User: The target is a MIP18 family-like domain-containing protein from the Bacteroidota/Chlorobiota group.
Target sequence: MERDFLRDGREADDLSELEDGMVQVMRTIYDPEIPVPIWDLGLIYGWTIEDAPEADGKDVTVKMTLTAPNCPAAETLPAEVEQGVNALEGVAHAKIDLVFVPSYSMEMLSDEARLTLGFM
Starting binder, 77 residues: SLKKALKLLEFKYNKAVYYYELYINWLARYIKLKRDGGDDEAIERARRVARAYYEAFVEQARAFFEQLEEIIEKYLR

Predicted structure:
Amino acid sequence: MERDFLRDGREADDLSELEDGMVQVMRTIYDPEIPVPIWDLGLIYGWTIEDAPEADGKDVTVKMTLTAPNCPAAETLPAEVEQGVNALEGVAHAKIDLVFVPSYSMEMLSDEARLTLGFM
Amino acid sequence: SLKKALKLLEFKYNKAVYYYELYINWLARYIKLKRDGGDDEAIERARRVARAYYEAFVEQARAFFEQLEEIIEKYLR
């Protein structure tokens, strides 16, 4: 099943070099309770990328959620995404837009993630 | 830039260390459950989680060395 991914209206297979780097960062970040990268878990809803007004590079805002609103990871996962994206070449500033609409559900797991977790 | 590349290298290093720590903690839980005659489902879950964090550690360690190689090739001329 194709992932529903909203990032400036582009599909995941038409990513820039910067966007590929962002996905690689997101695939290195694991939920502390569910040992699957947050990218494959479906926690990343999208992003916006704009030219930074007074600096070389891009301003990035990543829209993401959590598996539950009050989970212990609420401060940790957004900070890790921000740090990893902010370290990428071409990024002037990264920030996280933490959202809970649409609400996260386990139906957002990819088939690959389900296989990894042993649900299939 | 070199500064950004070193920041990314540091990020990858910190992630590898963190996953190794998670692996060790879950491995210790698995060993304790096996020794104490724990529930079979709890034993199997602990084994799967430990394995997943071990694999995350291995992948992140590989990513760290790939980044280091890129820095060497790009900035040591």
């Amino acid at each position: 099943m194709e992932r529903d991914f909203l990032r400036d209206g582009r599909e995941a297979d038409d990513l820039s070099e910067l966007e590929d780097g962002m996905v690689q960062v997101m695939r290195t970040i694991y939920d502390p309770e569910i040992p699957v990268p947050i990218w494959d878990l479906g926690l990343i809803y999208g992003w916006t990328i704009e030219d930074a007004p007074e600096a070389d590079g891009k301003d990035v805002t990543v829209k993401m959620t959590l598996t539950a609103p009050n989970c212990p990871a609420a401060e940790t996962l957004p900070a890790e995404v921000e740090q990893g994206v902010n370290a990428l070449e071409g990024v002037a500033h990264a920030k996280i837009d933490l959202v809970f609409v649409p609400s996260y559900s386990m139906e957002m797991l990819s088939d690959e993630a389900r296989l990894t977790l042993g649900f299939m | 830039s070199l500064k950004k590349a070193l920041k990314l290298l540091e990020f990858k290093y910190n992630k590898a260390v963190y996953y190794y720590e998670l692996y060790i903690n879950w491995l210790a839980r698995y060993i304790k459950l096996k020794r104490d005659g724990g529930d079979d489902e709890a034993i199997e879950r602990a084994r799967r989680v430990a394995r997943a964090y071990y694999e995350a550690f291995v992948e992140q360690a590989r990513a760290f060395f790939e980044q280091l190689e890129e820095i060497i090739e790009k900035y040591l001329r």
No laboratory measurements stand behind what follows; structures and binding effects are all computational predictions. The first round makes two mutations in the binder, lysine 4 to methionine and phenylalanine 11 to glutamine. What happens?

Model: Both residues sit on the binder's first helix. The Lys4 side chain hydrogen-bonds to the backbone of the target's Asn86 and Val91 and lies against Ala87 and Glu89. Phe11 packs against the target's Val25, Ile29, Gln83 and Gly84. With both changed, predicted affinity decreases, so the starting design remains the template, the best design so far. The model finds no reliable pose for the variant, so new contacts can't be read. A likely factor is that methionine cannot hydrogen-bond as lysine does and glutamine puts a polar group in a greasy spot, but the two effects aren't separated.

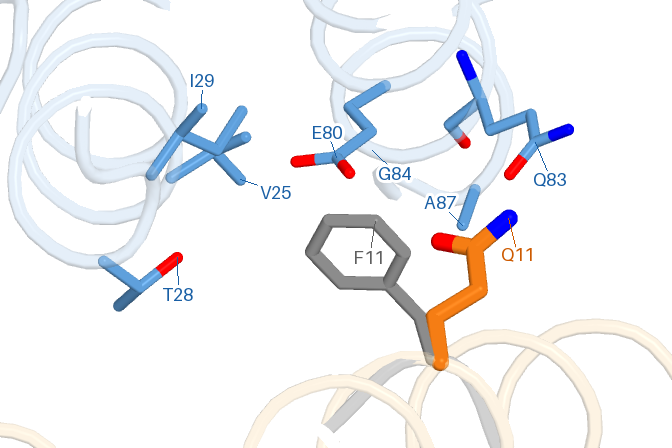
Phenylalanine 11 (gray) to glutamine (orange), laid onto the starting design's pose, near the target's Val25, Ile29, Gln83 and Gly84 (blue). Throughout, dashed lines are the polar contacts of just the one model drawn; only those that persist from model to model count as bonds in the text.

User: Next, lysine 4 to leucine together with arginine 48 to glycine. What does Arg48 do?

Model: Arg48, on the second helix, only grazes the target's Leu117 and Gly118, while Lys4 has the bonds and packing just described. Predicted affinity decreases again and the template stands. The variant's pose is too uncertain to interpret. Leucine keeps some bulk but has no charge or hydrogen-bonding group, which may be part of the problem; the share due to glycine 48 is unknown.

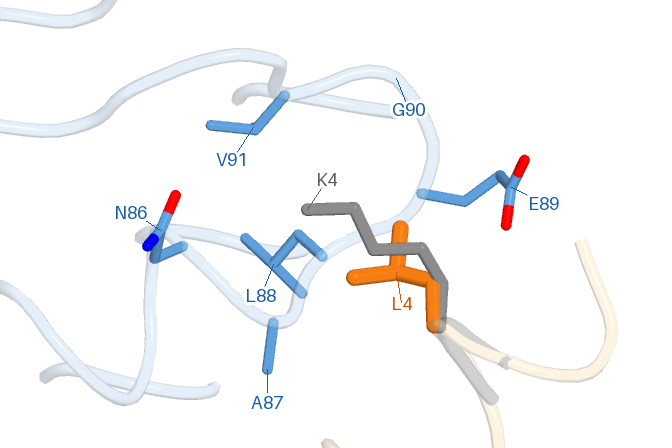
Lysine 4 to leucine, laid onto the template's pose, near the target's Asn86, Ala87, Leu88, Glu89 and Val91.

User: And lysine 4 to leucine with tyrosine 53 to methionine?

Model: Tyr53 is on the second helix. It packs against the target's Tyr30 and Pro35, and its side chain hydrogen-bonds to the backbone of Asp31 and Pro32. Here too, predicted affinity decreases, and the template is kept. No dependable pose emerges. Both replacements give up side-chain hydrogen bonding, a plausible cause, though this round can't say which matters more.

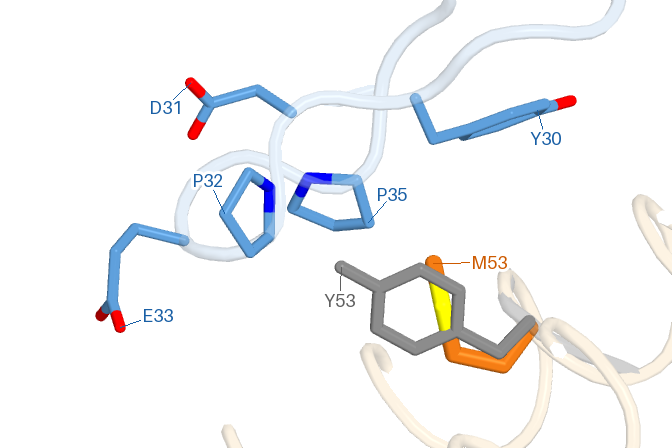
Tyrosine 53 to methionine, laid onto the template's pose, near the target's Tyr30, Asp31, Pro32 and Pro35.

User: What about a greasy swap, phenylalanine 11 to leucine, alongside glutamine 60 to threonine?

Model: Phe11 still fills its place against the target's Val25, Ile29, Gln83 and Gly84; Gln60, on the second helix, rests on Thr28. The pair lowers predicted affinity, leaving the template unchanged. The modelled pose can't be trusted in detail. Leucine is greasy but lacks the flat aromatic ring, which may count here, unless the shorter threonine is to blame.

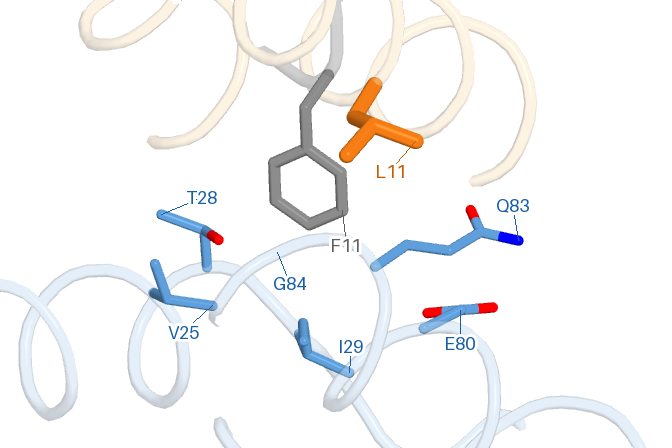
Phenylalanine 11 to leucine, near the target's Val25, Ile29, Gln83 and Gly84.

User: Now serine 1 to histidine and alanine 56 to asparagine.

Model: Ser1, in the loop before the first helix, uses its own backbone to hydrogen-bond to the target's Glu89. Ala56, on the second helix, sits against Tyr30. Predicted affinity decreases, and this variant is set aside. Its contacts are unclear. One possibility is that polar asparagine is a poor neighbour for the ring of Tyr30, but histidine 1 could equally contribute.

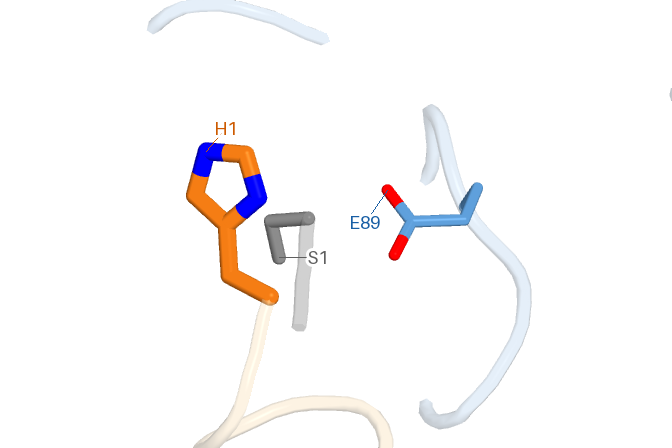
Serine 1 to histidine, near the target's Glu89.

User: Then phenylalanine 11 to arginine with tyrosine 53 to phenylalanine?

Model: Phe11 has its mostly greasy contacts around the target's Val25 and Ile29, and Tyr53 has its packing on Tyr30 and Pro35 plus the bonds to the Asp31 and Pro32 backbone. The result is a decrease in predicted affinity; the template holds. Again the pose is unreliable. Arginine brings charge to a greasy site, and phenylalanine lacks the hydroxyl that tyrosine needs for those bonds. Either could explain the loss.

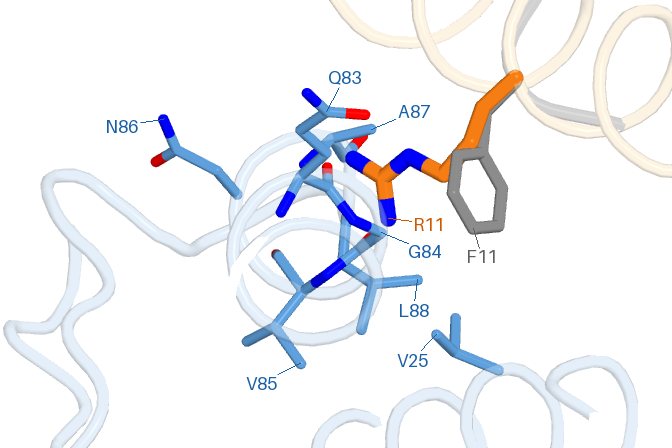
Phenylalanine 11 to arginine, laid onto the template's pose, near the target's Val25, Gln83, Gly84 and Ala87.

User: Phenylalanine 11 to threonine and tyrosine 53 to leucine?

Model: The same two binder residues change, with the same starting contacts, and once more predicted affinity decreases. The template doesn't move, and the model offers no firm picture of the new interface. Both aromatic rings are gone, replaced by smaller side chains, so lost packing is a reasonable guess.

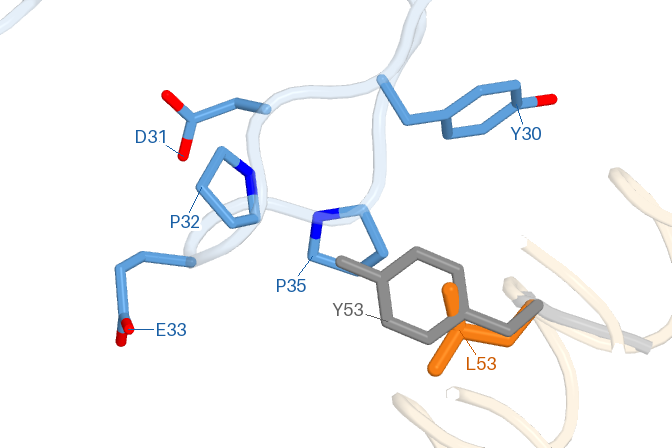
Tyrosine 53 to leucine, laid onto the template's pose, near the target's Tyr30, Asp31, Pro32 and Pro35.

User: Next, tyrosine 18 to lysine and arginine 45 to tryptophan.

Model: Both old residues are peripheral. Tyr18, on the first helix, brushes the target's Pro32, and Arg45, on the second, brushes Glu33. Predicted affinity increases, and the double mutant becomes the template. Lys18 now hydrogen-bonds to the backbone of Tyr30 and forms a salt bridge with Glu80, while Trp45 merely skims Leu117. The new charge pairing may help, but the mutations arrive together, so neither can claim the gain.

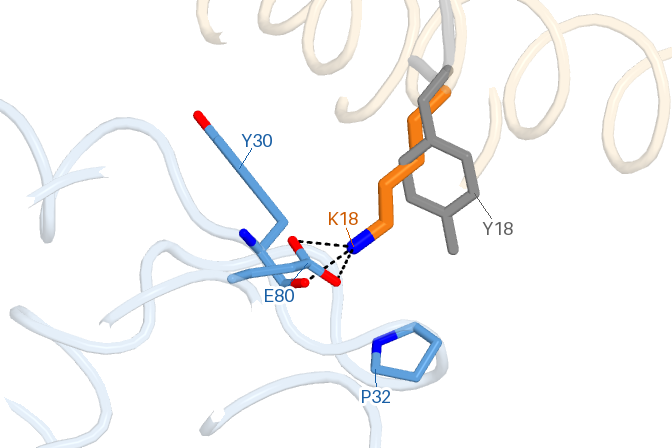
Tyrosine 18 to lysine, near the target's Tyr30, Pro32 and Glu80.

User: On that new template, what do lysine 4 to glutamate and phenylalanine 11 to threonine do?

Model: Lys4 keeps its bonds to the backbone of the target's Asn86 and Val91 and now also packs on Leu88, besides Ala87 and Glu89. Phe11 is placed as before. Predicted affinity decreases sharply, so the template stays. No trustworthy pose is available. Glutamate reverses the charge close to the target's own Glu89, which probably hurts, though the loss of Phe11 is mixed in.

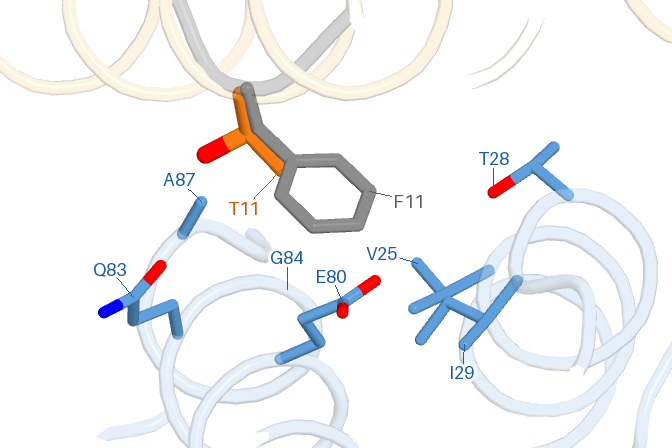
Phenylalanine 11 to threonine, laid onto the template's pose, near the target's Val25, Ile29, Gln83 and Gly84.

User: And lysine 4 to tryptophan with phenylalanine 11 to leucine?

Model: The old contacts are those of the previous round. This combination also brings a sharp decrease in predicted affinity, and the template is retained. The new contacts can't be resolved. Tryptophan is bulky and uncharged where lysine was slim and positive, a likely mismatch; leucine 11 again removes a ring.

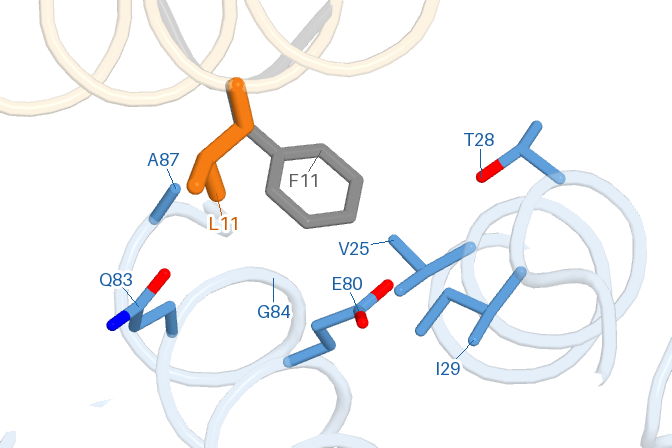
Phenylalanine 11 to leucine, laid onto the template's pose, near the target's Val25, Ile29, Gln83 and Gly84.

User: Now a single mutation, alanine 56 to leucine.

Model: Ala56 packs on the target's Tyr30 with a very small side chain. Predicted affinity increases, and this time one mutation accounts for it. The variant is the new template. Leu56 still packs on Tyr30, presumably covering more of it. Elsewhere Lys15 trades its salt bridge with Glu80 for a hydrogen bond to Thr28, and Asn14 gains one to Gln83.

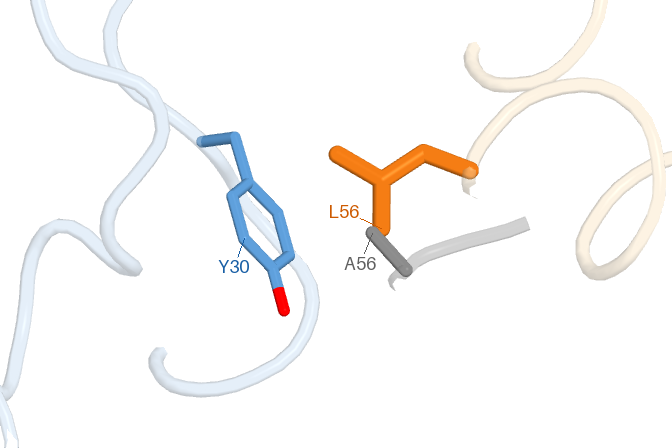
Alanine 56 to leucine, near the target's Tyr30.

User: Arginine 51 to glutamate, alone?

Model: Arg51, on the second helix, has no steady contact with the target. Predicted affinity is essentially unchanged, and the template is kept. Glu51 has no steady contact either, so even a full charge reversal seems to matter little here.

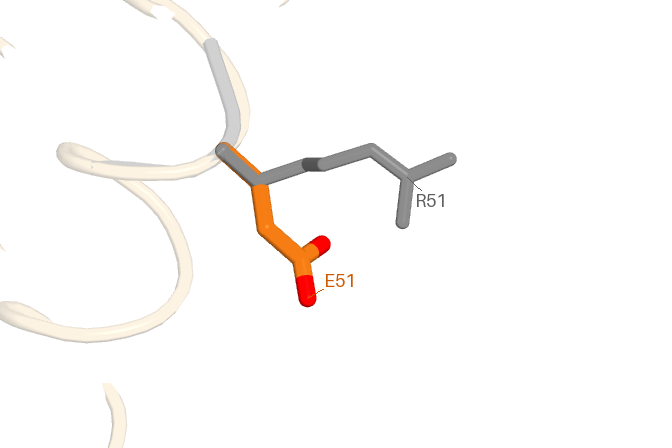
Arginine 51 to glutamate, with no target residue close enough to be drawn.

User: Leucine 22 to lysine, with leucine 56 back to alanine?

Model: Leu22, on the first helix, packs on the target's Pro32; Leu56 covers Tyr30. Predicted affinity decreases sharply, and the template survives. Lys22 only skims Pro32. Ala56 still touches Tyr30, and Lys15 regains its salt bridge with Glu80, but Lys4 loses its packing on Leu88 and Glu89. Shrinking residue 56 undoes an earlier gain, so it probably contributes; how much lysine 22 adds is open.

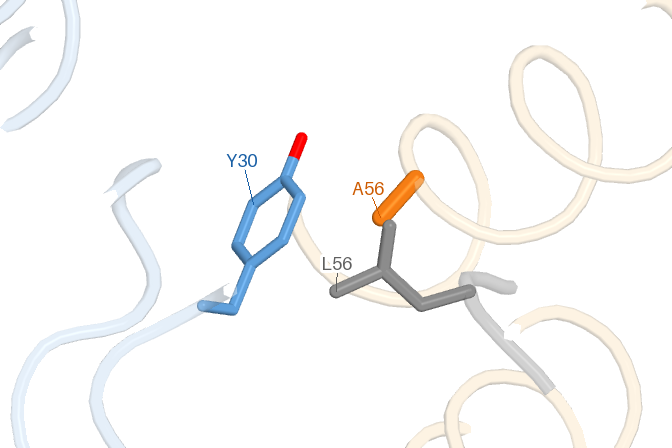
Leucine 56 to alanine, near the target's Tyr30.

User: Leucine 8 to serine and phenylalanine 11 to methionine?

Model: Leu8 packs on the target's Ala87, one helical turn before Phe11 and its site around Val25 and Ile29. Predicted affinity falls sharply, with the template unaffected. The pose is too doubtful to read. Serine is small and polar where leucine was greasy, and methionine has no ring; both may weaken the packing.

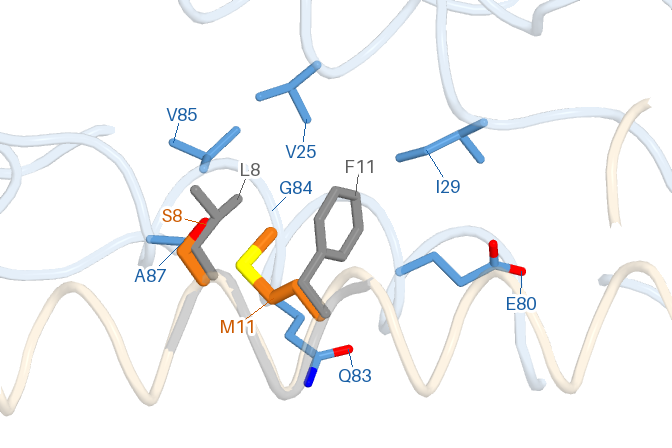
Leucine 8 to serine and phenylalanine 11 to methionine, laid onto the template's pose, near the target's Val25, Ile29, Gln83, Gly84 and Ala87.

User: Next, leucine 22 to asparagine and alanine 52 to isoleucine.

Model: Leu22 packs on the target's Pro32, and Ala52, on the second helix, on Pro35. Predicted affinity increases greatly, and the pair is carried forward as the template. Asn22 and Ile52 keep those same neighbours. Arg29 gains a salt bridge with Glu33, while Lys18 loses both its bond to Tyr30 and its salt bridge with Glu80. The larger, greasy isoleucine may cover Pro35 better, but the mutations aren't tested apart.

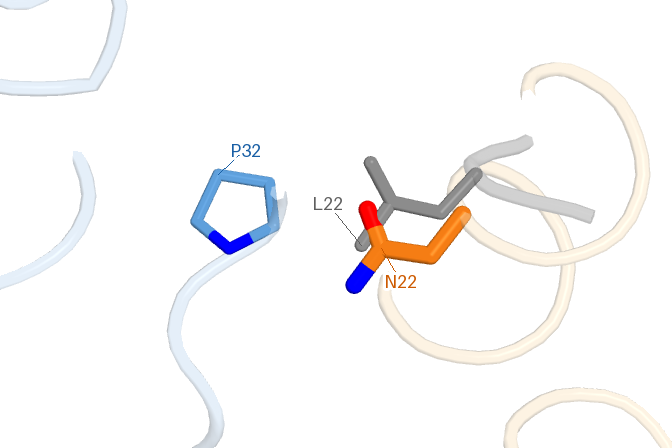
Leucine 22 to asparagine, near the target's Pro32.

User: Tyrosine 53 to methionine, by itself this time?

Model: In this template Tyr53 packs on the target's Tyr30 and Pro35 and hydrogen-bonds to the backbone of Asp31. Predicted affinity decreases sharply, and the template remains. Met53 packs on Pro32 and Pro35 but loses Tyr30 and the hydrogen bond. Lys18 recovers its contacts with Tyr30 and Glu80, evidently not enough to compensate for the missing ring and hydroxyl.

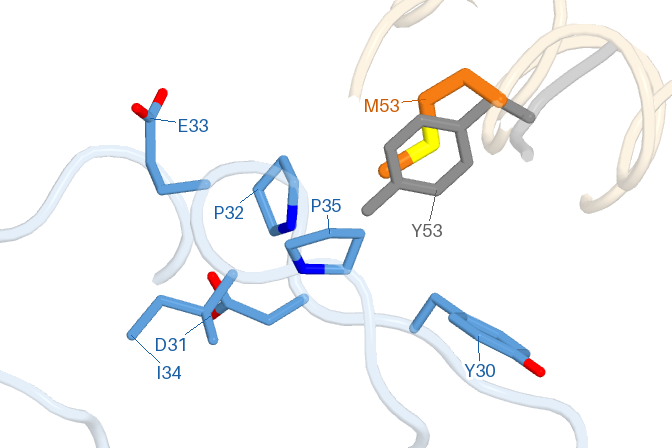
Tyrosine 53 to methionine, near the target's Tyr30, Asp31, Pro32 and Pro35.

User: Glutamate 10 to alanine with arginine 51 to glutamate?

Model: Glu10, on the first helix, just grazes the target's Gln83, and Arg51 touches nothing steadily. Predicted affinity stays about the same, so the template is not replaced. Ala10 grazes Gln83 too. Neither position appears to carry much of the interface.

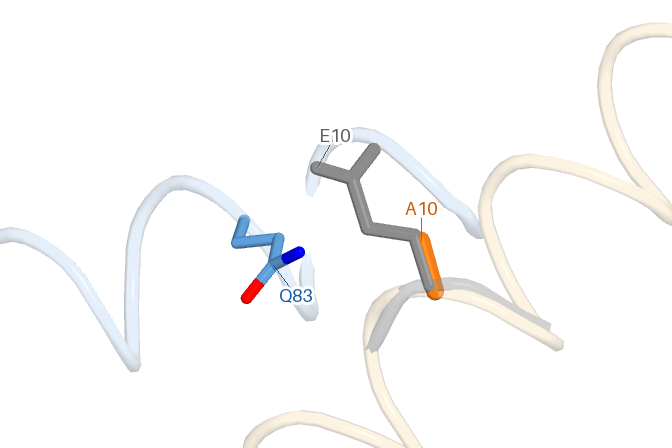
Glutamate 10 to alanine, near the target's Gln83.

User: And glutamate 10 to alanine with tyrosine 53 to methionine?

Model: Glu10 has only that light touch on Gln83, whereas Tyr53 has its packing and its bond to Asp31. Predicted affinity decreases, and the template stays. Met53 again sits on Pro32 and Pro35 without Tyr30 or the hydrogen bond. Since methionine 53 is harmful alone, it is the likelier cause.

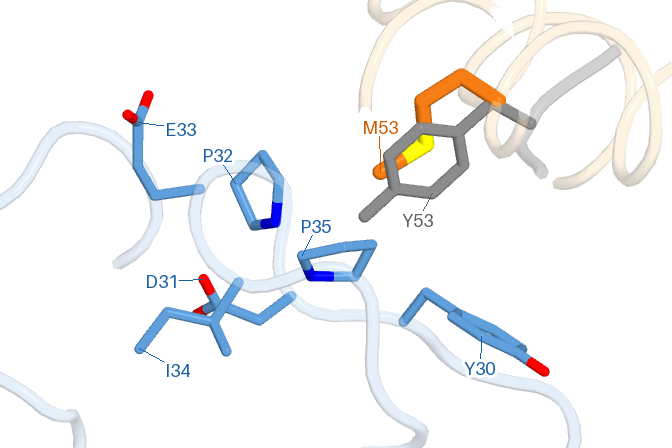
Tyrosine 53 to methionine, near the target's Tyr30, Asp31, Pro32 and Pro35.

User: Which design stands at the end?

Model: The template from the round with asparagine 22 and isoleucine 52. It also carries lysine 18, tryptophan 45 and leucine 56, and its predicted affinity is far above the starting design's.
Final binder: SLKKALKLLEFKYNKAVKYYENYINWLARYIKLKRDGGDDEAIEWARRVARIYYELFVEQARAFFEQLEEIIEKYLR

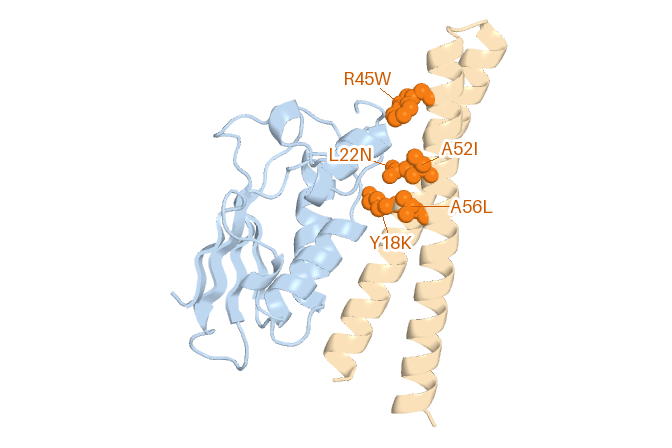
The whole final complex, target pale blue and binder pale orange, with the side chains that differ from the start as orange spheres.

User: So what does this target want from a binder?

Model: The predictions favor a greasy, partly aromatic surface with a few well-placed polar groups. The clearest lessons come from single mutations. Position 53 wants tyrosine, which offers a ring to the target's Tyr30 and Pro35 and a hydroxyl to the backbone of Asp31; methionine alone costs a lot. Position 56 wants leucine rather than alanine against Tyr30.

Other lessons are less certain, because the mutations came in pairs. Position 11 seems to want phenylalanine beside Val25 and Ile29: every round replacing it, whether with a polar, charged or smaller greasy residue, lost predicted affinity. Position 4 seems to want lysine, reaching the backbone around Asn86 and Val91; greasy, aromatic and negative substitutes all came with losses. Leucine 8 is probably best left greasy against Ala87. Isoleucine 52 on Pro35 and asparagine 22 by Pro32 are favored together, as are lysine 18 and tryptophan 45, with no way to rank the partners.

Positions 10 and 51 look tolerant, so they are poor places to seek affinity. What to avoid is stripping the ring from 11 or 53, removing the positive charge at 4, or shrinking the side chain at 56.